Scientist: The target is an HPr family phosphocarrier protein from Pumilibacter: MVFKETAVGRVFTHTDAQQIVGRCMRYDSEITFEMGTKKINGKSLMGVISMALKSDDVVTVIAKGDDQEDALAAAVKMLSAKHPE

The starting antibody Fv, numbered sequentially along each chain, is: VH: DVQLQESGPSLVKPSQTLSLTCSVTGDSITSGVWSWIRKFPGNRLEYMGYVMEGGGTNYNPSLKSRISITRDTSKNQYYLDLNSVTTEDTATYYCANNDFKYWGQGTLVTVSA VL: DIVLTQSPATLSVTPGNSVSLSCRASQSVLGSLHWYQQKSHESPRLLIKAASTLASGIPSRFSGSGSGTDFTLSINSVETEDFGMYFCQQDYDLPFTFGGGTKLEIK

Modelled complex:
């Protein structure tokens, strides 16, 4: 498995949560977002919404699977982006 | 572990407000997403909406401005208010947590003159 | 709204046989499709999340497959405790929606 800590780039709206979950779904790897004591499935819309992500929150992304490096890079890019795609 | 329990009236008259309480034990509602779902006669389920950490809400557009979901974190309870009910609002109402793993037992609310 | 169409509406089966239940979405939900069981006088019970992940405490005779618009719940060797209603649900886009259900009953 691989992991990386990143700072969240902006306040995440419901639409932002839909976008990151949709991107995570493109990967076969398991993707987990950890923040404090929260451990959230990155492919769960309600899970990501429940994190209430905002600027400078520190999230650890964990990916495990055949495409784990690509999954990790994609998730970190989405979380750290200052602007929506 | 986590338990949710609906409470409120079982009979409401048309044009009144349906008000229900969900009492949560085993977890704190100060974080996460807390939902209401209803099941109509004939087994049709409808997602109604949620209240989340910080008091934010999201509602099913089909319920428009009739719905309000609120919470009282000091009581670990959250609430459903549905205004201007009709007989079409007769259903079993459920509260559920954010991943829908834990559901309340459900409470049947009949809207009848 | 994303419409989930379940088929068949009713499925009669002799215990010990295997069955498959279908859920079709009106547009792609990728893998954000979940399956619930609801027995008479009980609350819904999560069986499968994210199309294919078995929920905690669910017997391994249950499995799920599919992505995009076409999803299947399979029950290998149905037991008498499995009779009841089965619903699919999508959480890909708001409002979240449920399928109309499949009733699994004893033949």
């Amino acid at each position: 498995m691989v992991f990386k800590e990143t700072a969240v780039g902006r306040v995440f709206t419901h639409t932002d949560a839909q976008q990151i979950v949709g991107r995570c779904m493109r990967y076969d790897s398991e993707i987990t977002f950890e923040m404090g004591t929260k451990k959230i499935n990155g492919k769960s819309l309600m899970g990501v919404i429940s994190m209430a992500l905002k600027s400078d929150d520190v999230v650890t992304v964990i990916a495990k699977g055949d495409d784990q490096e690509d999954a990790l890079a994609a998730a970190v890019k989405m979380l750290s982006a200052k602007h929506p795609e | 572990d986590v338990q949710l329990q609906e409470s409120g009236p079982s009979l409401v008259k048309p044009s009144q407000t349906l008000s229900l309480t969900c009492s949560v034990t085993g977890d704190s509602i100060t974080s996460g997403v807390w939902s209401w779902i209803r099941k109509f006669p004939g087994n049709r389920l409808e997602y109604m909406g949620y209240v989340m950490e910080g008091g934010g809400t999201n509602y099913n557009p089909s319920l428009k401005s009739r719905i309000s979901i609120t919470r009282d974190t000091s009581k670990n309870q959250y609430y459903l208010d549905l205004n201007s009910v009709t007989t079409e609002d007769t259903a079993t109402y459920y509260c559920a947590n954010n991943d829908f793993k834990y559901w309340g037992q459900g409470t049947l609310v009949t809207v009848s003159a | 709204d994303i419409v989930l169409t379940q088929s068949p509406a009713t499925l009669s089966v002799t215990p010990g046989n295997s069955v498959s239940l279908s859920c079709r979405a009106s547009q792609s939900v990728l893998g954000s499709l979940h399956w619930y069981q609801q027995k008479s006088h009980e609350s819904p019970r999560l069986l499968i999340k994210a199309a294919s992940t078995l929920a905690s405490g669910i017997p391994s005779r249950f499995s799920g497959s599919g992505s995009g618009t076409d999803f299947t719940l399979s029950i290998n060797s149905v037991e008498t405790e499995d009779f009841g209603m089965y619903f699919c649900q999508q959480d890909y886009d708001l409002p979240f929606t449920f399928g109309g259900g499949t009733k699994l009953e004893i033949k």

Colleague: All the complexes here are models, and the binding outcomes are predicted from them rather than measured.

Scientist: What happens with heavy-chain N58Y together with light-chain G31R?

Colleague: The pair is predicted to stabilize the complex, so this mutant becomes the parent sequence. Heavy-chain Asn58, in CDR-H2, has no lasting contact with the target, whereas the longer tyrosine reaches the target's His14 and rests against it. In CDR-L1, light-chain Gly31 only grazes the target's Met25, and the arginine finds no stable partner. The new aromatic contact is the likelier source of the gain, though the mutations arrive together and neither can be credited alone.

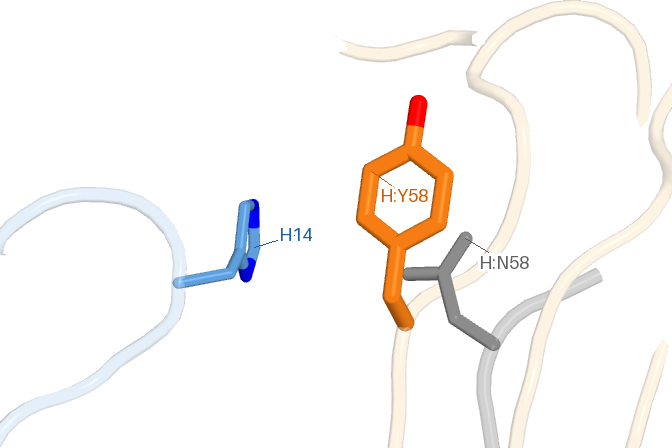
Heavy-chain N58Y beside the target's His14, with the old side chain in gray, the new one in orange and target residues in blue. The close-ups each come from a single predicted structure, whose polar contacts are dashed; a bond that most other predictions lack is treated as absent in the text.

Scientist: And if that tyrosine loses its hydroxyl, with heavy-chain Y58F?

Colleague: Predicted binding is essentially unchanged, and the parent sequence keeps tyrosine. Phenylalanine lies against the target's His14 just as tyrosine does, which suggests that the ring makes the contact and the hydroxyl adds little.

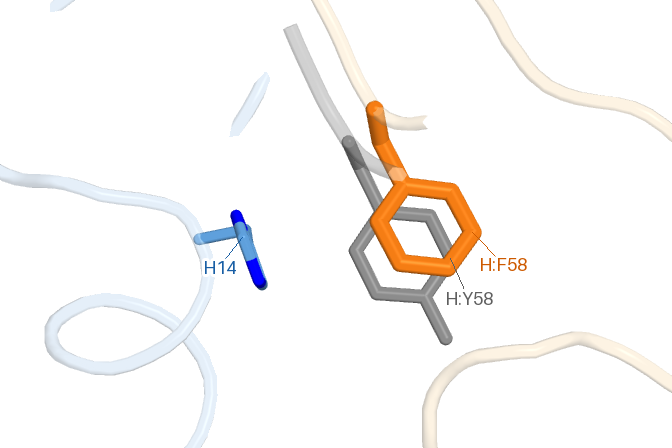
Heavy-chain Y58F with the target's His14.

Scientist: What does light-chain L30Y do?

Colleague: It makes predicted binding much stronger, and it joins the parent sequence. Both leucine and tyrosine at this CDR-L1 position sit against Met25, on a helix of the target, so a change of partner doesn't explain the gain. Methionine's flexible, sulfur-containing side chain often pairs well with aromatic rings, and the broad face of tyrosine may cover it better than leucine can.

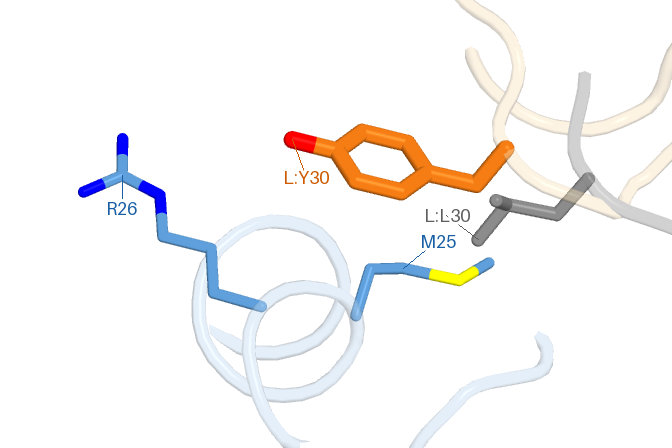
Light-chain L30Y with the target's Met25 and Arg26.

Scientist: How about heavy-chain M52D, in CDR-H2?

Colleague: That is predicted to destabilize the complex severely, so methionine stays. Heavy-chain Met52 nestles against the target's Ile49 and Ala52, while aspartate keeps no consistent contact. Those target side chains are nonpolar, and a short, charged replacement probably can neither reach them well nor make up for the water it would have to shed.

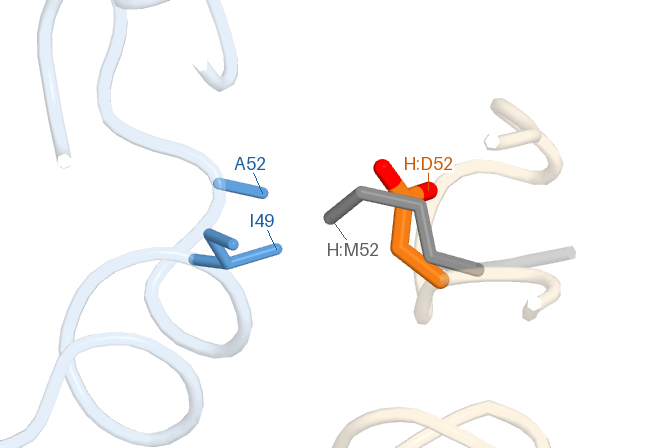
Heavy-chain M52D with the target's Ile49 and Ala52.

Scientist: What about the next residue along, with heavy-chain E53P?

Colleague: Predicted binding is weaker, and the mutation is dropped. Heavy-chain Glu53 forms a salt bridge with Lys38, on a strand of the target, and also leans on the target's Ala52. Proline gives up both and touches the target's Ser50 instead. Losing the charge pair is the simplest explanation, although proline may also constrain the loop's backbone.

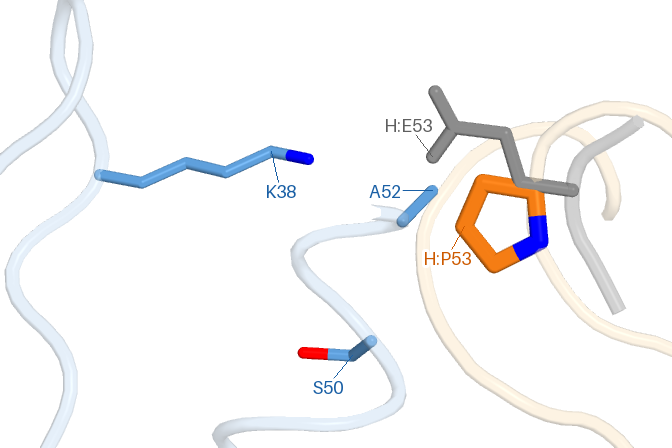
Heavy-chain E53P with the target's Lys38, Ser50 and Ala52.

Scientist: Suppose heavy-chain Y50R/Y58A is combined with light-chain Y92F.

Colleague: Predicted binding is far weaker, and the parent sequence stands. In the parent, heavy-chain Tyr50 meets the target's Ile49, heavy-chain Tyr58 meets its His14, and light-chain Tyr92, in CDR-L3, meets its Met25. The mutant has no reliably modeled binding arrangement, so its contacts can't be read. Putting a charge beside isoleucine and removing the ring beside histidine both look costly, but the loss can't be divided among the mutations.

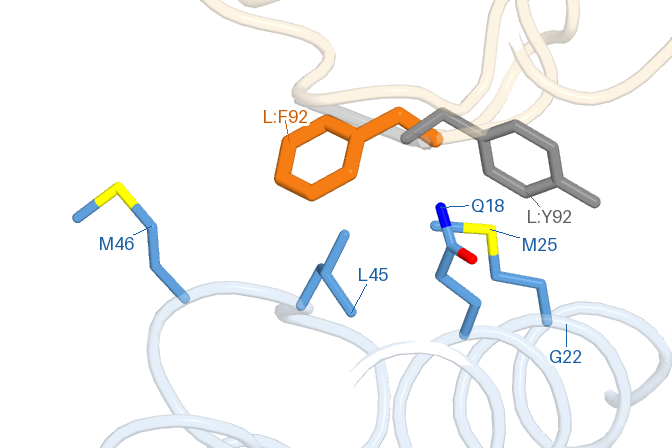
Light-chain Y92F with the target's Gln18, Gly22, Met25, Leu45 and Met46.

Scientist: Back in CDR-L1, how does light-chain S32K fare?

Colleague: The complex is predicted to be strongly destabilized, so serine is retained. Light-chain Ser32 only brushes the target's Met25 and Lys43. Lysine presses against that methionine and hydrogen-bonds to the backbone of the target's Lys43, so the contacts alone don't account for the loss. The long side chain may crowd the site, or its positive charge may sit poorly near another lysine.

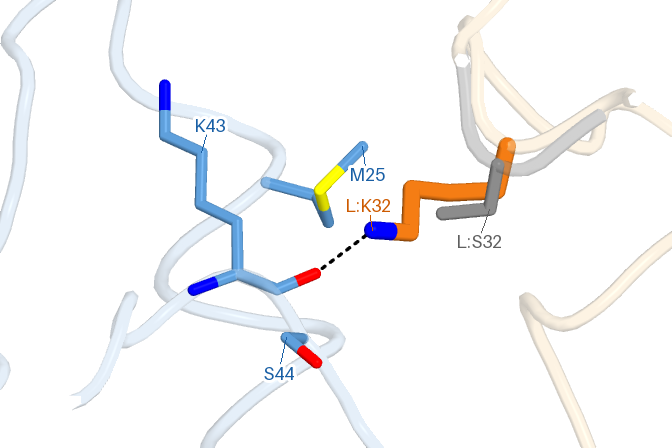
Light-chain S32K with the target's Met25, Lys43 and Ser44.

Scientist: What comes of light-chain R31N/D91E/D93K?

Colleague: Predicted binding is stronger, and all three mutations pass into the parent sequence. Light-chain position 31 has no persistent contact as either arginine or asparagine. In CDR-L3, light-chain Asp91 just skims the target's Leu45, but glutamate, one carbon longer, hydrogen-bonds to the target's Ser44 and to the backbone of its Leu45 and Met46. Those last two residues begin a helix, where exposed backbone NH groups typically welcome a carboxylate.

Light-chain Lys93 lies along the target's Gln18, which aspartate only grazes in the previous parent. Elsewhere, light-chain Tyr30 gains contact with the target's Arg26, and the backbone of light-chain Leu94 gains a hydrogen bond to the target's Gln18. The glutamate is an appealing explanation, but this mutant doesn't isolate it.

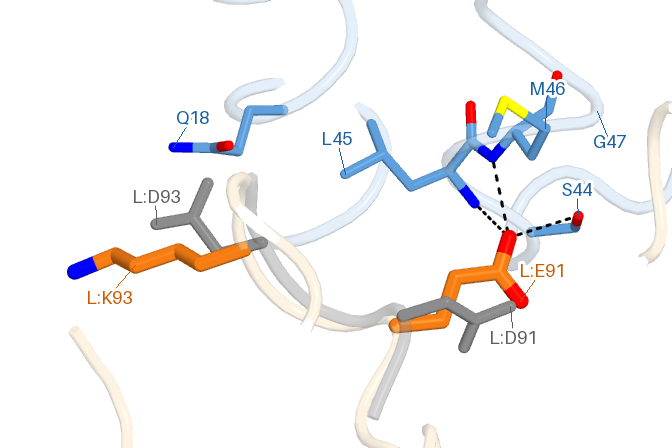
Light-chain D91E/D93K with the target's Gln18, Ser44, Leu45, Met46 and Gly47.

Scientist: What if light-chain L94T puts a polar side chain in that loop?

Colleague: It is predicted to destabilize the complex greatly, and leucine remains. Light-chain Leu94 rests on the target's His14 while its backbone bonds to the target's Gln18. Threonine keeps both interactions and adds hydrogen bonds to the same residues. Heavy-chain Tyr50 also picks up packing and a hydrogen bond with the target's His14, and light-chain Glu91 packs against its Met46. These additions don't explain the result. Perhaps leucine's nonpolar bulk matters more, since a new hydrogen bond often just replaces one made with water.

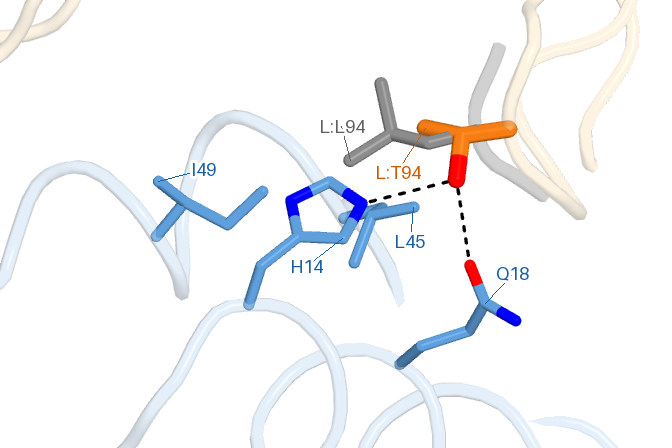
Light-chain L94T with the target's His14, Gln18, Leu45 and Ile49.

Scientist: How does heavy-chain Y50A do alongside light-chain Y92I?

Colleague: This mutant has much weaker predicted binding and is set aside. Heavy-chain Tyr50 covers the target's Met46 and Ile49, whereas alanine hardly reaches the methionine. At light-chain position 92, isoleucine contacts the target's Val21 in place of its Met25.

The effects spread. Heavy-chain Val33, in CDR-H1, loses the target's Ile49 and Ser50, and heavy-chain Met52 trades the target's Ala52 for its Ser50. Heavy-chain Glu53 gains packing against the target's Lys38, as does light-chain Tyr30 against its Gly22. The binder seems to settle differently without the two rings, though their separate roles are unresolved.

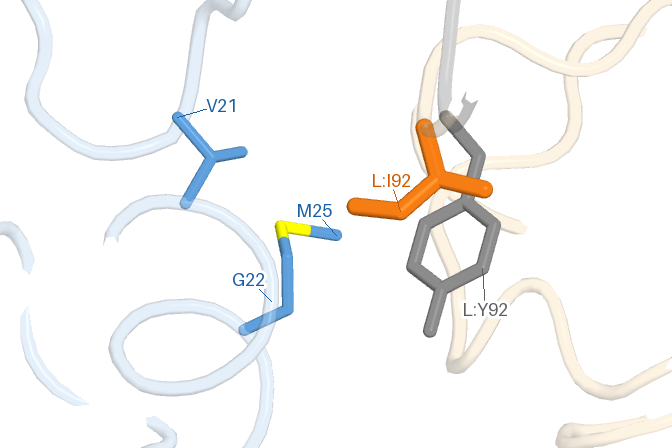
Light-chain Y92I with the target's Val21, Gly22 and Met25.

Scientist: What is the effect of light-chain E91N on its own?

Colleague: Predicted binding weakens, so glutamate is kept. Asparagine is shorter and neutral, and it makes only glancing contact with the target's Leu45. The hydrogen bonds to the target's Ser44 and the neighboring backbone disappear. Heavy-chain Tyr50 also loses the target's Met46, which heavy-chain Asn98 now touches, and light-chain Tyr30 loses the target's Arg26. Since aspartate also falls short of those hydrogen bonds, reach probably matters here, with charge possibly helping.

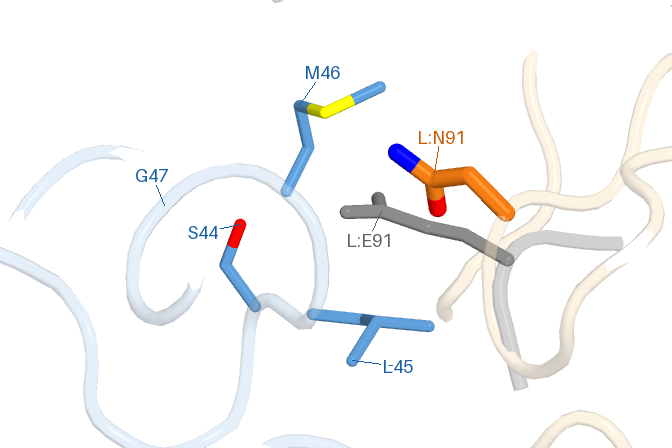
Light-chain E91N with the target's Ser44, Leu45, Met46 and Gly47.

Scientist: And heavy-chain Y58D with light-chain Y92I/F96Y?

Colleague: Together they are predicted to destabilize the complex badly, and none is adopted. In the parent sequence, heavy-chain Tyr58 contacts the target's His14, light-chain Tyr92 its Met25, and light-chain Phe96 its Leu45 and Met46. The mutant's placement on the target is too uncertain to describe new contacts. It removes two rings and adds a hydroxyl beside a nonpolar patch, and any of those changes could contribute.

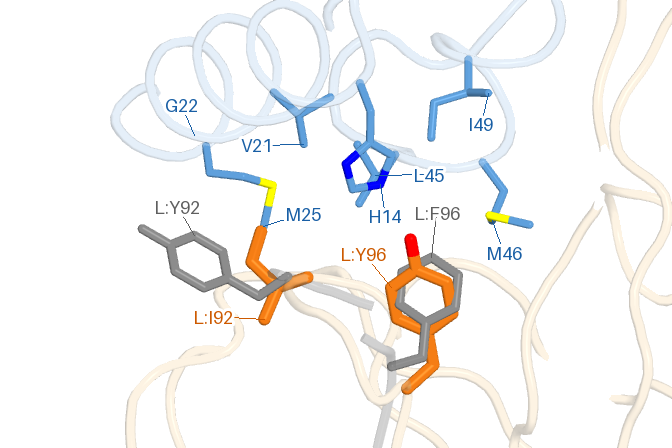
Light-chain Y92I/F96Y with the target's His14, Val21, Gly22, Met25, Leu45, Met46 and Ile49.

Scientist: What about heavy-chain Y58L with light-chain L94M, both nonpolar replacements?

Colleague: The predicted complex is less stable, so the parent sequence is unchanged. Leucine at heavy-chain position 58 still touches the target's His14. Methionine at light-chain position 94 preserves the backbone hydrogen bond to the target's Gln18 but loses the packing against His14. Shape may therefore matter around this histidine as well as nonpolar character, although either mutation could be responsible.

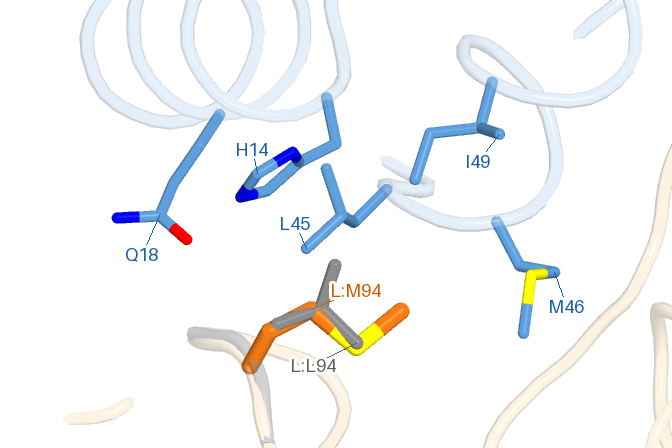
Light-chain L94M with the target's His14, Gln18, Leu45, Met46 and Ile49.

Scientist: In CDR-H3, what does heavy-chain F100D do?

Colleague: Predicted binding drops sharply, and phenylalanine stays. Its ring lies against the target's Met46, while aspartate has no sustained contact. Heavy-chain Asn98 and light-chain Glu91 gain packing against that methionine, but the glutamate loses its hydrogen bond to the target's Ser44. Heavy-chain Val33 also loses the target's Ile49, and light-chain Tyr30 its Arg26. The ring may thus help seat both chains on the target.

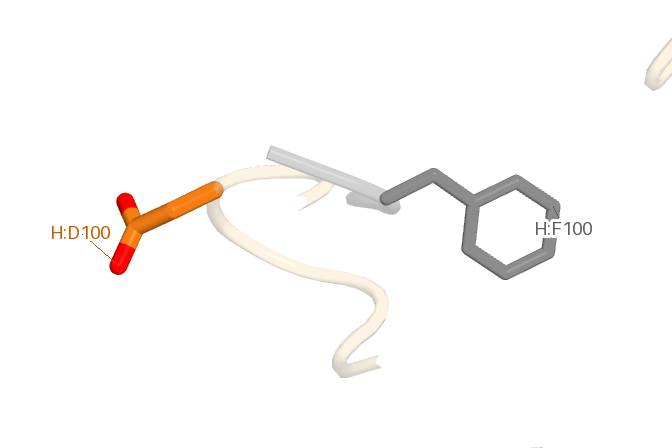
Heavy-chain F100D, with the old binder overlaid on the new pose and no target residue near enough to be drawn.

Scientist: How does heavy-chain Y50N with light-chain Y30E/Y92V turn out?

Colleague: A large destabilization is predicted, and the mutant is not carried forward. Asparagine at heavy-chain position 50 loses tyrosine's contacts with the target's Met46 and Ile49. Light-chain Glu30 and Val92 both still touch the target's Met25, but the glutamate loses the target's Arg26 and forms no salt bridge with it, despite the opposite charge. Smaller side chains probably cover these surfaces less well, though no single mutation can be blamed.

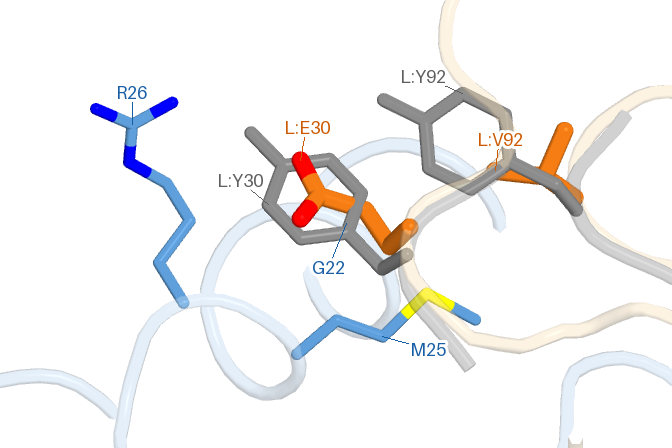
Light-chain Y30E/Y92V with the target's Gly22, Met25 and Arg26.

Scientist: Which design comes out best overall?

Colleague: The one carrying heavy-chain N58Y and light-chain L30Y/G31N/D91E/D93K. Its predicted binding is much stronger than that of the starting antibody, and its interface is modeled with confidence.

Its sequence is: VH: DVQLQESGPSLVKPSQTLSLTCSVTGDSITSGVWSWIRKFPGNRLEYMGYVMEGGGTYYNPSLKSRISITRDTSKNQYYLDLNSVTTEDTATYYCANNDFKYWGQGTLVTVSA VL: DIVLTQSPATLSVTPGNSVSLSCRASQSVYNSLHWYQQKSHESPRLLIKAASTLASGIPSRFSGSGSGTDFTLSINSVETEDFGMYFCQQEYKLPFTFGGGTKLEIK

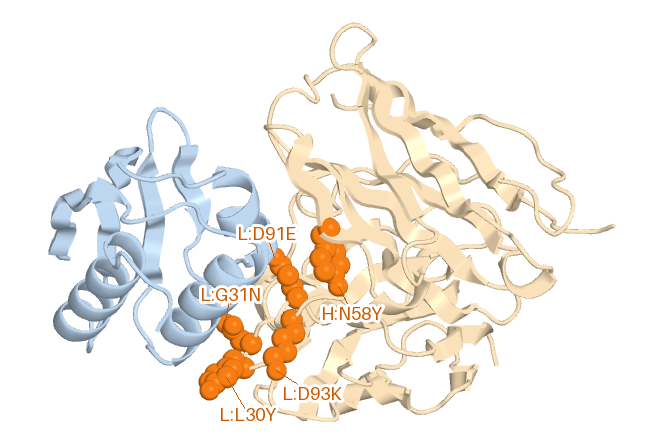
The whole final complex, with the target in pale blue, the binder in pale orange and the side chains that differ from the start as orange spheres.

Scientist: So what does this target want from a binder?

Colleague: The predictions favor nonpolar and aromatic cover for the target's Leu45, Met46 and Ile49, supplied by heavy-chain Val33, Tyr50, Met52 and Phe100 and light-chain Phe96. At the target's Met25, they favor tyrosine at light-chain position 30, with little Ser32 and Tyr92 alongside. At its His14, they favor light-chain Leu94 and a tyrosine or phenylalanine at heavy-chain position 58. The support for heavy-chain Tyr50 and light-chain Tyr92 and Phe96 comes only from combined mutations, and heavy-chain Val33 is never varied.

Acidic side chains are favored where they have definite partners: heavy-chain Glu53 at the target's Lys38, and light-chain Glu91 at its Ser44 and the adjoining helix backbone. The predictions argue against aspartate at heavy-chain positions 52 and 100, proline at heavy-chain position 53, lysine at light-chain position 32, and trading light-chain Leu94 for threonine, even though that adds hydrogen bonds.